# An antibody Fv against a NifB/NifX family protein

The binder covered a surface of beta strands and their connecting loops, bordered by helical residues, on a NifB/NifX family molybdenum-iron cluster-binding protein from Erysipelotrichaceae. The sequence used may represent one domain of that protein. All structures and effects described here were computed, and remain predictions untested by experiment.

Target: MRVAVPFENGRIFQHFGKTAAFLIADIEDHEAKHEQLRSTNGSGHGALSALLSEWGVDTVICGGIGQGAVNALSERGIKVVRGVDMDARMALSAFAKGALQDDPDASCHHHEHEGAHDCGSHSCTK

Starting Fv: VH: QVQLQQSGSEMARPGASVKLPCKASGDNFTKDNIHWVKQRHGHGPEWIGNIYLRVNYINYAEKFKNKVTLTVDRSSRTVYMHLSRLTSEDSAVYYCTRAVNEYGMDYWGQGTSLTVSS VL: DILMTQTPLSLPVSLGDQASISCRSSQNLSLKGIDDLLEWYLQRPGQSPKLLIYKASNRASGVPDRFSGSGSGTDFTLKISRVEAEDLGIYYCFQSDFLHPTFGGGTKLEIK

In silico complex, binder last:
């Protein structure tokens, strides 16, 4: 199984559509192995699902992600674990051990305190 | 048009520390992946570490993680390699290089020759 | 870390000979849907290394077509169809598929 994490400054980058690089690992024997950092190479934001599919990614661990991106990943058979805000390598380890939980509403919850104006579309499902 | 400017020679005593600059010129500094390479006279190159500037991430080879610290001054477009607790085994040429994604280390600085002697 | 093993350590040639240099990785470099990030460098005496080949088989800008790279996974080869004097030096393979890139030990191409 191959897992990808939006990556910046050692942490999960919280805006999937603007990801500049992914940390990628293979999950073998409940461990994350052969970690690689791969640039999106300035590709357009709409191309990320295709890029991850070309890389053979099976699962994305992310923070916030729009429904359009979730749908694009799903069409390519890529699973999503949402609402994760932590050290990226720790997230890979937790996922490999089966300890990481998906949160479909994470991006909406992140915007409650700062500005409802940016989350007015309610792209997150309730 | 991209150039990586390094100092030509550095001298230091055992036990001291040194800070080696790598100044980038040209466009797209923040998109660069800057690598550092050690080469002792008569030996092959060894990868030390890199800075992924766009995502603010620094990575070190295990052999060098307790010897080397990489830092960046974005305003001067300069990457620094700090070497601590110098010994004669640290005497080498140190290159900084630039890589753009999957296209390899296409540009190399001229190298800094570090001599550590009493 | 990934060990990159080059053979031979020294390759004596006459000018105009064909030359072949091997590089083997301790682990499979292949990433599904992406070329192996295996590179070849030439270091001439007194110079810094120069990129010849990237992604196992692509010549860098300005590299003559007598240089060709091939292979995938664990086994890679650099071939020089007709060795010229400027080709003499030490050749290094380098992998950047993994978080900690590594160089091979080198192959010296020299006149017999």
């Amino acid at each position: 199984m191959r897992v990808a994490v939006p990556f910046e400054n050692g942490r999960i980058f919280q805006h999937f559509g603007k990801t500049a690089a992914f940390l990628i690992a293979d999950i073998e024997d409940h461990e994350a192995k052969h970690e690689q950092l791969r640039s999106t190479n300035g590709s357009g934001h709409g191309a990320l699902s295709a890029l991850l599919s070309e890389w053979g990614v099976d699962t994305v661990i992310c923070g916030g992600i729009g429904q359009g991106a979730v749908n694009a990943l799903s069409e390519r058979g890529i699973k999503v674990v949402r609402g994760v805000d932590m050290d990226a390598r720790m997230a890979l380890s937790a996922f490999a051990k089966g300890a990481l939980q998906d949160d479909p509403d994470a991006s909406c919850h992140h915007h409650e305190h700062e500005g409802a104006h940016d989350c007015g579309s309610h792209s997150c499902t309730k | 048009q991209v150039q990586l400017q390094q100092s030509g020679s550095e001298m230091a005593r055992p036990g001291a520390s040194v800070k080696l600059p790598c100044k980038a010129s040209g466009d797209n500094f923040t998109k660069d992946n800057i690598h550092w390479v050690k080469q002792r006279h008569g030996h092959g190159p060894e990868w030390i570490g890199n800075i992924y500037l766009r995502v603010n991430y620094i990575n070190y080879a295990e052999k060098f993680k307790n010897k080397v610290t990489l830092t960046v001054d974005r305003s001067s477009r300069t990457v620094y390699m700090h070497l601590s607790r110098l010994t004669s085994e640290d005497s080498a040429v140190y290159y900084c290089t630039r890589a753009v994604n999957e296209y390899g280390m296409d540009y190399w600085g001229q190298g800094t020759s570090l001599t550590v002697s009493s | 870390d990934i060990l990159m093993t080059q053979t031979p350590l020294s390759l004596p040639v006459s000018l105009g000979d064909q030359a072949s240099i091997s590089c083997r990785s301790s682990q499979n470099l292949s990433l599904k849907g992406i070329d192996d990030l295996l590179e070849w460098y030439l270091q001439r005496p007194g110079q810094s290394p120069k990129l010849l080949i990237y992604k196992a088989s692509n010549r860098a800008s300005g590299v003559p077509d007598r240089f060709s790279g091939s292979g995938s996974g664990t086994d890679f080869t650099l071939k020089i169809s007709r060795v010229e004097a400027e080709d003499l030096g030490i050749y290094y393979c380098f992998q950047s598929d993994f978080l900690h890139p590594t160089f091979g030990g080198g192959t010296k191409l020299e006149i017999k």

Numbering runs sequentially along each chain, without an antibody scheme. Binder residues carry VH or VL, and unprefixed residues belong to the target. Each variant was made from, and compared with, the baseline: the best design up to that point.

## The light-chain edge

The first variant carried VL L99V in CDR-L3, where the leucine had rested against E35 in a target loop. Taken on its own, the change appeared to strongly disfavor predicted binding. The variant could not be placed reliably on the target. Valine is shorter and branches closer to the backbone, so it may have failed to reach the surface that leucine covered.

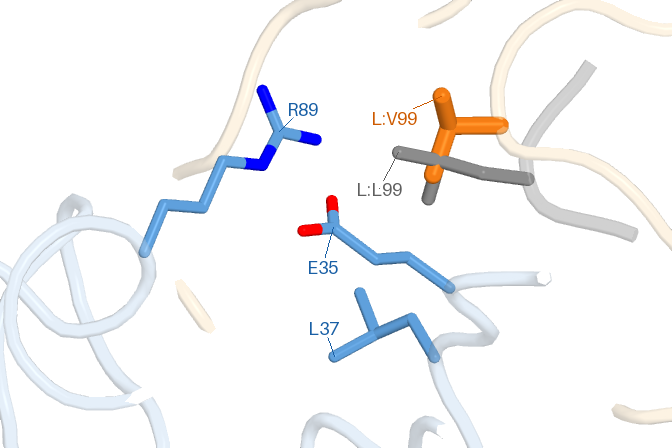
VL L99V near E35, L37 and R89, with the old side chain in gray, the new one in orange and target residues in blue. Throughout, dashed lines are the polar contacts of just the one model drawn; the discussion ignores those that don't recur across predictions.

VL K32R and VL I34Y were made together in CDR-L1. The lysine had only grazed R2, E54 and W55, while the isoleucine lay against W55 on a target helix. Predicted binding deteriorated after these changes, and no dependable pose emerged. Arginine preserves the charge, whereas tyrosine adds a large ring that might have crowded W55, but the two effects could not be separated.

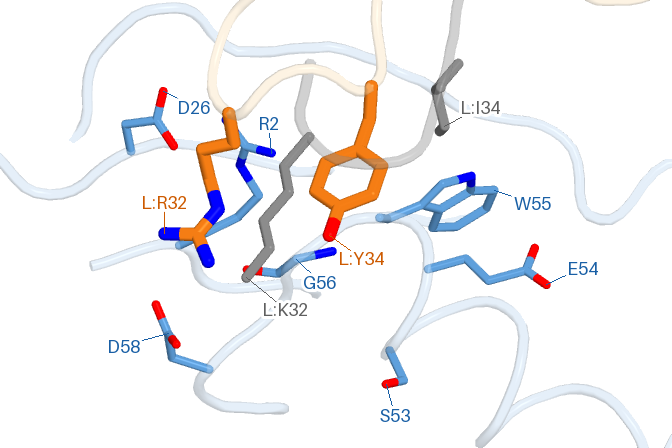
VL K32R and VL I34Y near R2, E54 and W55, with the variant laid onto the earlier design's pose.

## CDR-H2 and CDR-H3

The next variant paired VH Y57F in CDR-H2 with VH N101H in CDR-H3. The tyrosine had sat against F7 and G10, and the asparagine had brushed S39 and N41. When the pair was introduced into the baseline, modelled binding was greatly weakened. The arrangement of the complex became uncertain, and either the missing hydroxyl or the bulkier histidine could have been responsible.

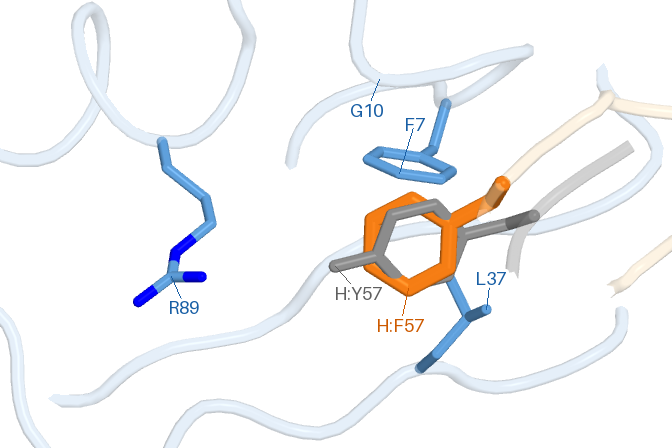
VH Y57F with F7, G10, L37 and R89.

VH E102D altered the CDR-H3 glutamate that formed a salt bridge with R38, on a target strand. With this change in the baseline, predicted binding declined, and there was no trustworthy pose to inspect. Aspartate keeps the negative charge but is one methylene shorter, so reach may have mattered in this setting.

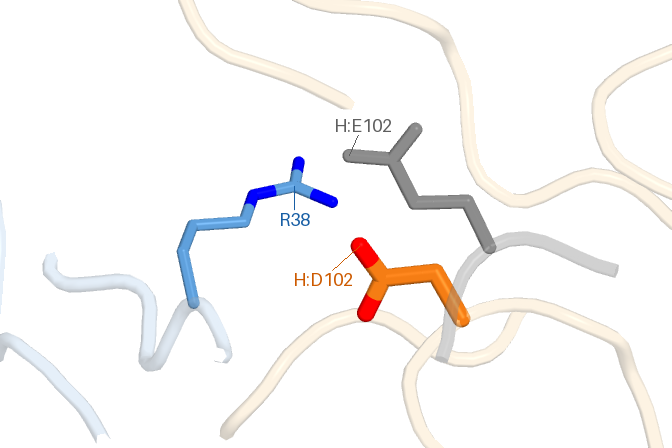
VH E102D beside R38.

## CDR-L1 beside the target helix

VL G33H and VL I34N replaced a glycine that skimmed E54 and the isoleucine next to W55. The variant was predicted to be strongly affinity-reducing and did not settle into a well-defined complex. Losing glycine may have restricted the loop's shape, and a polar amide is a less natural partner for tryptophan than an aliphatic side chain. Neither explanation was tested separately.

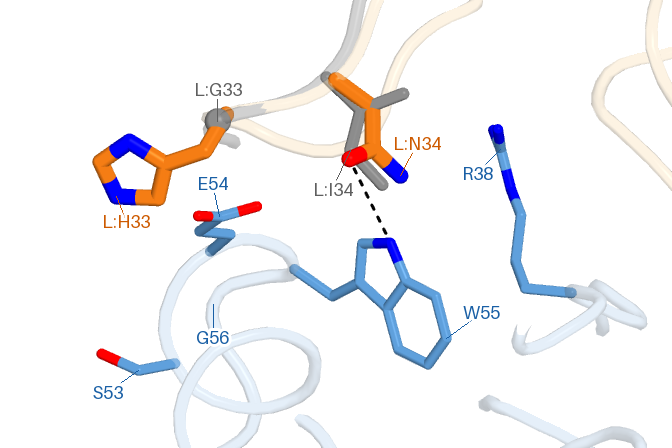
VL G33H and VL I34N near R38, E54 and W55.

Another variant combined VH Y103E with VL I34L. The CDR-H3 tyrosine had made no lasting contact with the target, while the isoleucine still leaned on W55. Taken together, the changes appeared to favor binding in the model, and both entered the baseline.

VL L34 lay against R38 as well as W55, while VH E103 made no consistent contact. VH N101 settled against S39, and VH E102 exchanged its R38 salt bridge for packing against R38 and a hydrogen bond to the S39 backbone. The VL D97 salt bridge to R38 and the VL Q27 hydrogen bond to H34 also disappeared. Leucine's shape may have suited the space between tryptophan and arginine, but an indirect contribution from VH E103 could not be excluded.

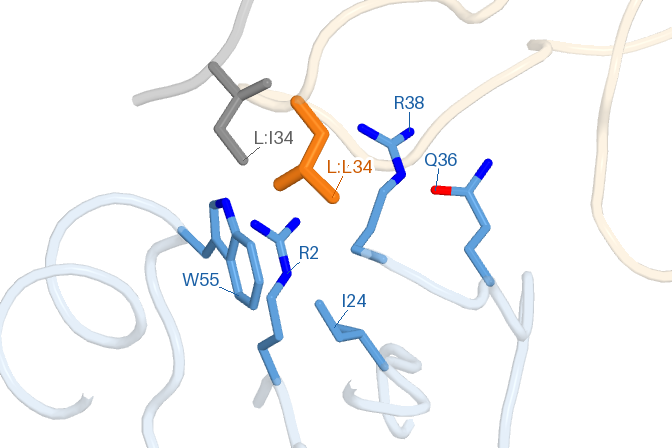
VL I34L among R2, I24, Q36, R38 and W55.

## The heavy chain along F7–G10 and R38–S39

VH Y57F was then made alone, removing only the hydroxyl from the ring that covered F7 and G10. Predicted binding deteriorated sharply, and the variant had no reliable placement. An aromatic ring was evidently insufficient in the model. The tyrosine's contacts included no hydrogen bond to the target, so they did not explain why its hydroxyl mattered.

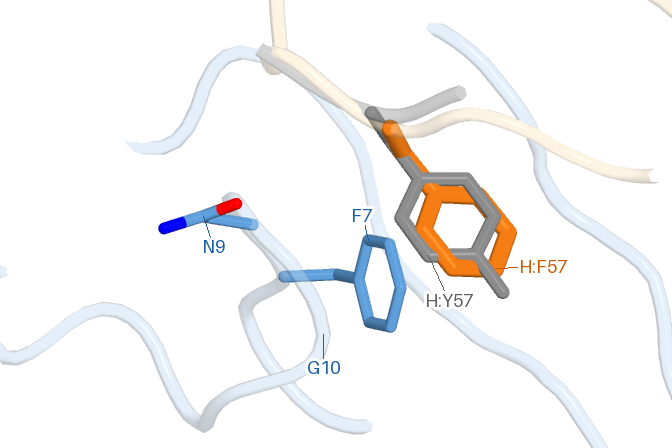
VH Y57F beside F7, N9 and G10.

VH R54G was combined with VH E102D. The CDR-H2 arginine had lain against A20, and the glutamate had engaged R38 and the S39 backbone. When both changes were introduced, computed binding was weakened. VH G54 made only glancing contact with E8, and VH D102 with S39, although VH N56 gained packing against N9. Both side chains had been shortened, and either loss of contact could have contributed.

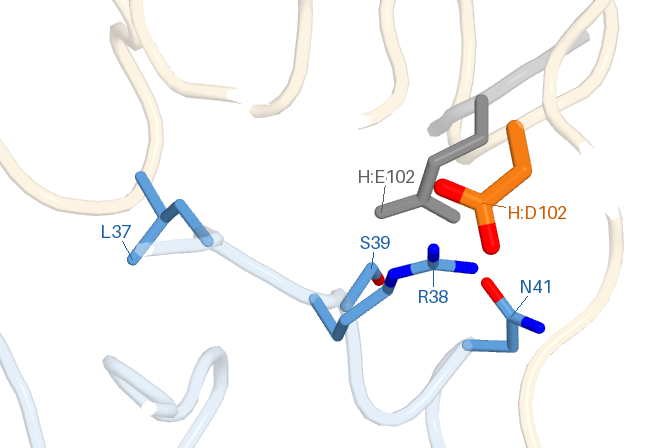
VH E102D with L37, R38, S39 and N41.

VH V55I was also paired with VH E102D, again replacing the glutamate at R38 and S39. The valine had contacted F7 and E8 and formed a backbone-to-backbone hydrogen bond with N9. With this pair in the baseline, predicted binding declined. VH I55 kept those interactions and reached A21, and VL D97 recovered its R38 salt bridge. However, VH N56 lost its hydrogen bond to N9, and VH D102 scarcely met R38 or S39. The added contacts apparently did not offset the losses, and isoleucine's own effect remained unknown.

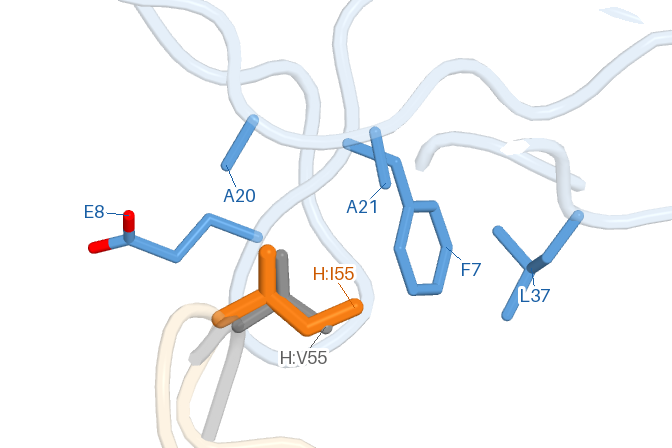
VH V55I among F7, E8, A20, A21 and L37.

VH E102D was next made by itself, at the glutamate that lay along R38 and bonded to the S39 backbone. This variant was classed as affinity-reducing in the prediction. The aspartate retained only marginal contact with either residue, while VH N56 gained packing against N9. On this baseline, the shorter acid probably could not span the gap to the strand. That effect might have accounted for the two preceding declines as well.

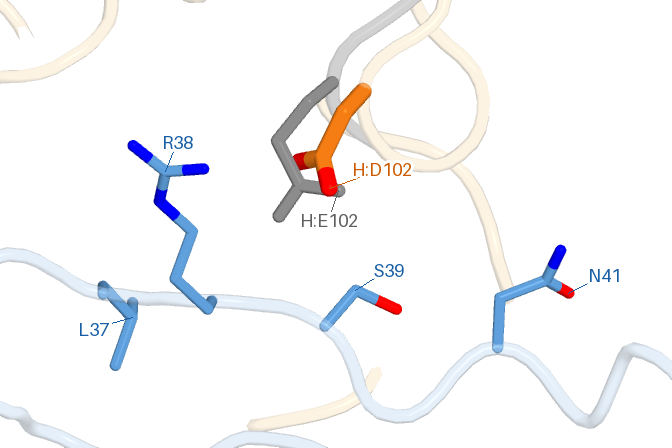
VH E102D opposite L37, R38, S39 and N41.

VH Y57R put a flexible, positively charged side chain in place of the ring over F7 and G10. On its own, it appeared to disfavor modelled binding strongly, and no convincing complex was obtained. Alongside the phenylalanine result, this suggested a need for tyrosine's particular combination of ring and hydroxyl.

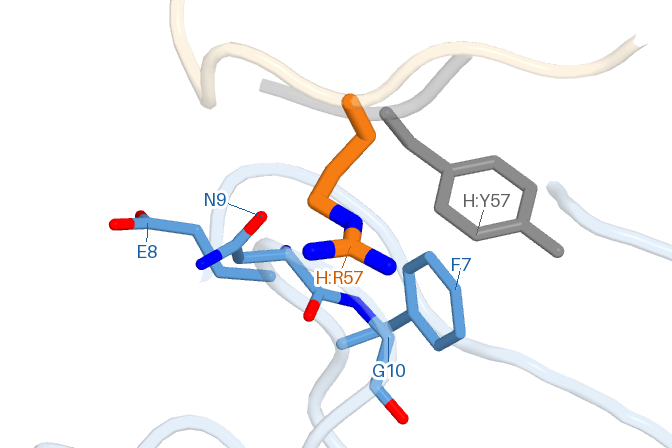
VH Y57R near F7, E8, N9 and G10, with the variant laid onto the earlier design's pose.

VH N56Y replaced the CDR-H2 asparagine that hydrogen-bonded to N9. Predicted binding deteriorated after the change. The tyrosine rested against N9 without that bond, and VH N101 lost its packing against S39. A small amide probably complemented this polar target loop better than a large ring did.

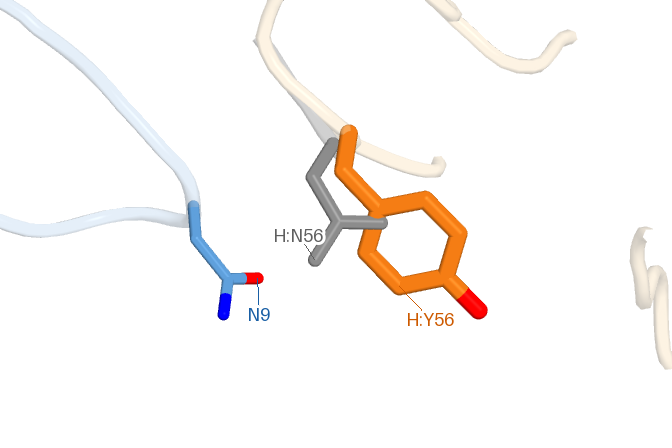
VH N56Y beside N9.

## Both chains around the Q36–S39 strand

VH E102D was combined with VL L31S. The glutamate had engaged R38 and the S39 backbone. The CDR-L1 leucine had spread across R2, I24, A25, D26, H34 and Q36, with a backbone hydrogen bond to Q36. When the pair was introduced into the baseline, predicted binding was improved, and both changes were carried forward.

VL S31 made just a backbone hydrogen bond to R2, yet VH D102 now reached the S39 backbone. VL D97 gained a hydrogen bond to H34 and a salt bridge with R38, and VL L99 gained contact with Q36. Because VH E102D alone had been unfavorable on the same baseline, the serine made the difference in this pairing. Removing leucine's bulk may have let the Fv reseat so that a shorter acid sufficed. VL L31S was not examined with the glutamate retained.

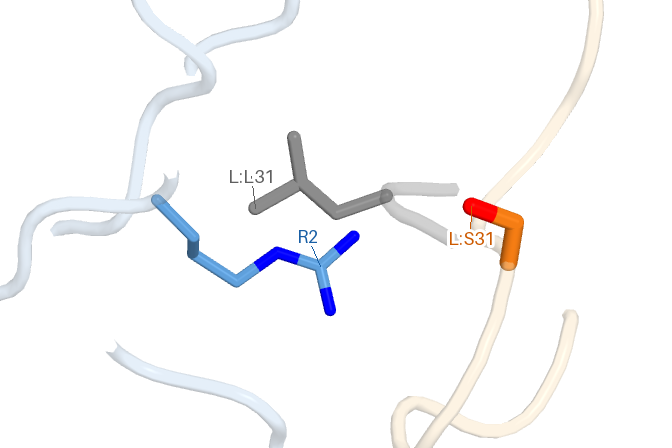
VL L31S beside R2, with the old binder laid onto the new pose.

VH Y52N replaced the CDR-H2 tyrosine that lay against L37. With this change, computed binding improved, and the variant became the baseline. The asparagine itself hardly reached L37, but its neighbors gained: VH R54 hydrogen-bonded to S39, VH V55 lay against F7, and VH N56 against N9. The smaller residue may have allowed the rest of the loop to sit more closely on the target.

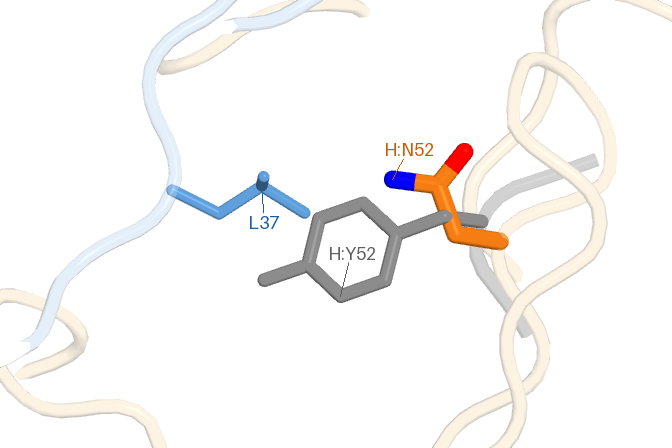
VH Y52N next to L37.

VH N52W was paired with VL D97S. The asparagine had only skimmed L37, whereas the CDR-L3 aspartate had held H34 by a hydrogen bond and R38 by a salt bridge. The variant was predicted to be affinity-reducing.

VH W52 covered A21, L37 and S39, but VL S97 only grazed Q36 and R38. VH R54 and VH D102 lost their hydrogen bonds to S39, and VH Y57 traded contact with G10 for L37. In the light chain, VL S31 gained a hydrogen bond to Q36 and VL F98 gained packing there. The large ring may have displaced its neighbors, though the simultaneous loss of the acid prevented assigning the decline to it.

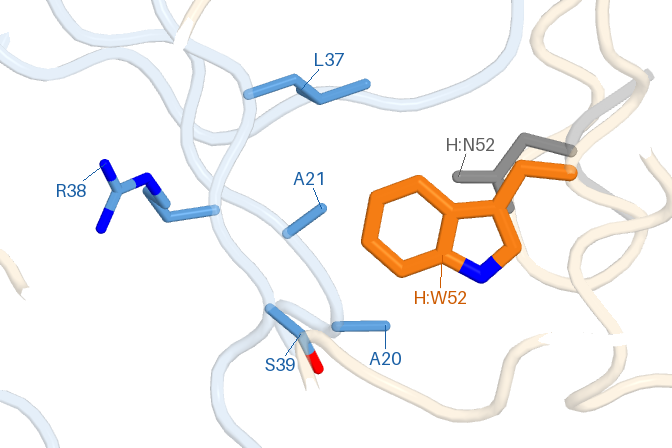
VH N52W among A20, A21, L37, R38 and S39.

VL D97S was then made alone, at the aspartate linking H34 and R38. By itself, the change appeared to disfavor predicted binding. The serine made only faint contact with E35, Q36 and R38. VL F98 gained packing against Q36, but VL S30 lost its hydrogen bonds to Q36 and R38, and VL L34 lost contact with R2. The carboxylate probably both paired with R38 and helped position the light chain so that CDR-L1 could engage.

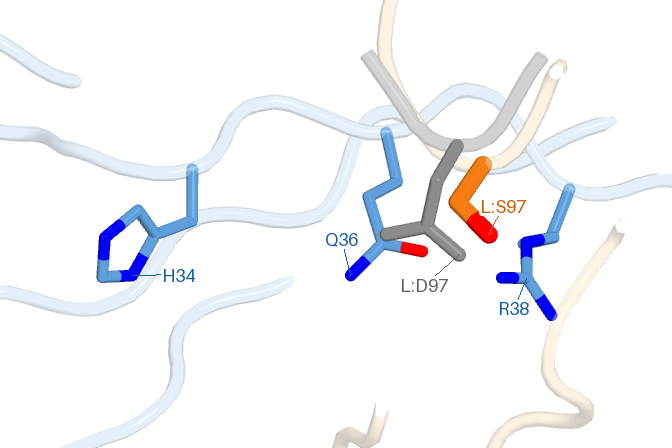
VL D97S with H34, Q36 and R38.

VH K31L was combined with VL D97S. The CDR-H1 lysine had no persistent target contact, unlike the aspartate bound to H34 and R38. Modelled binding deteriorated after the pair of changes. VH L31 also made no steady contact, VL S97 remained peripheral, and the gains and losses at VL F98, VL S30 and VL L34 recurred. Losing the aspartate was probably enough to explain the result, with no sign that the leucine compensated.

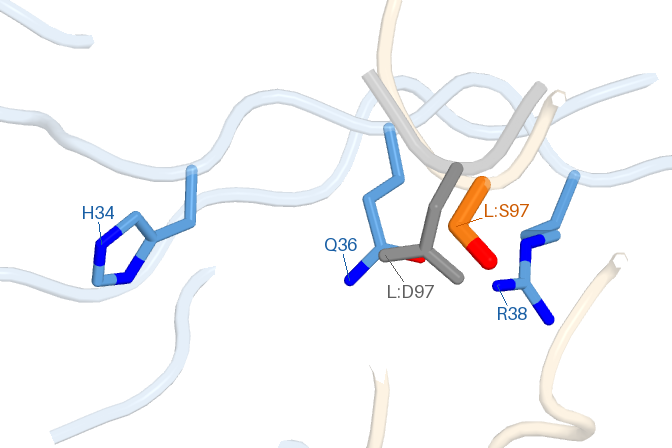
VL D97S in the variant carrying VH K31L, with H34, Q36 and R38.

## The assembled interface

The best design overall was the baseline established by VH Y52N. It also carried VH E102D, VH Y103E, VL L31S and VL I34L. Its predicted binding was far better than that of the starting Fv, and its interface was modelled with confidence.

Final Fv: VH: QVQLQQSGSEMARPGASVKLPCKASGDNFTKDNIHWVKQRHGHGPEWIGNINLRVNYINYAEKFKNKVTLTVDRSSRTVYMHLSRLTSEDSAVYYCTRAVNDEGMDYWGQGTSLTVSS VL: DILMTQTPLSLPVSLGDQASISCRSSQNLSSKGLDDLLEWYLQRPGQSPKLLIYKASNRASGVPDRFSGSGSGTDFTLKISRVEAEDLGIYYCFQSDFLHPTFGGGTKLEIK

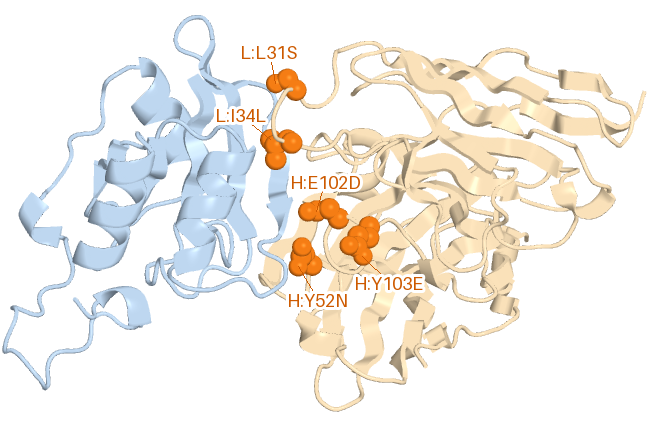
The whole final complex, with the target in pale blue, the binder in pale orange and side chains that differ from the start as orange spheres.

The predictions favored a binder that surrounded R38 with both polar and aliphatic groups. VL D97 supplied the salt bridge and a hydrogen bond to H34, supported by hydrogen bonds to R38 from VL S30 and the VL D35 backbone. VL L37 lay along the arginine, and VL L34 filled the space among R2, I24, R38 and W55, although the benefit of that leucine was never isolated. Beside them, VL F98 covered H34, and VL L99 offered the reach to lie against E35, Q36 and R89.

In the heavy chain, the predictions favored tyrosine at VH 57 over F7 and G10, and a small amide at VH 56 bonded to N9, beside the backbone pairing of VH V55. S39 took hydrogen bonds from VH R54, VH N101 and an acid at VH 102. Glutamate served better at VH 102 while VL L31 was present, and aspartate succeeded only with serine at VL 31. Small polar residues at VL 31 and VH 52 gave up contacts of their own while other binder residues gained them.

The changes to avoid, by these predictions, were phenylalanine or arginine at VH 57, tyrosine at VH 56, valine at VL 99, and serine in place of the acid at VL 97. Tryptophan at VH 52 and tyrosine or asparagine at VL 34 were also suspect, though they appeared only alongside other changes.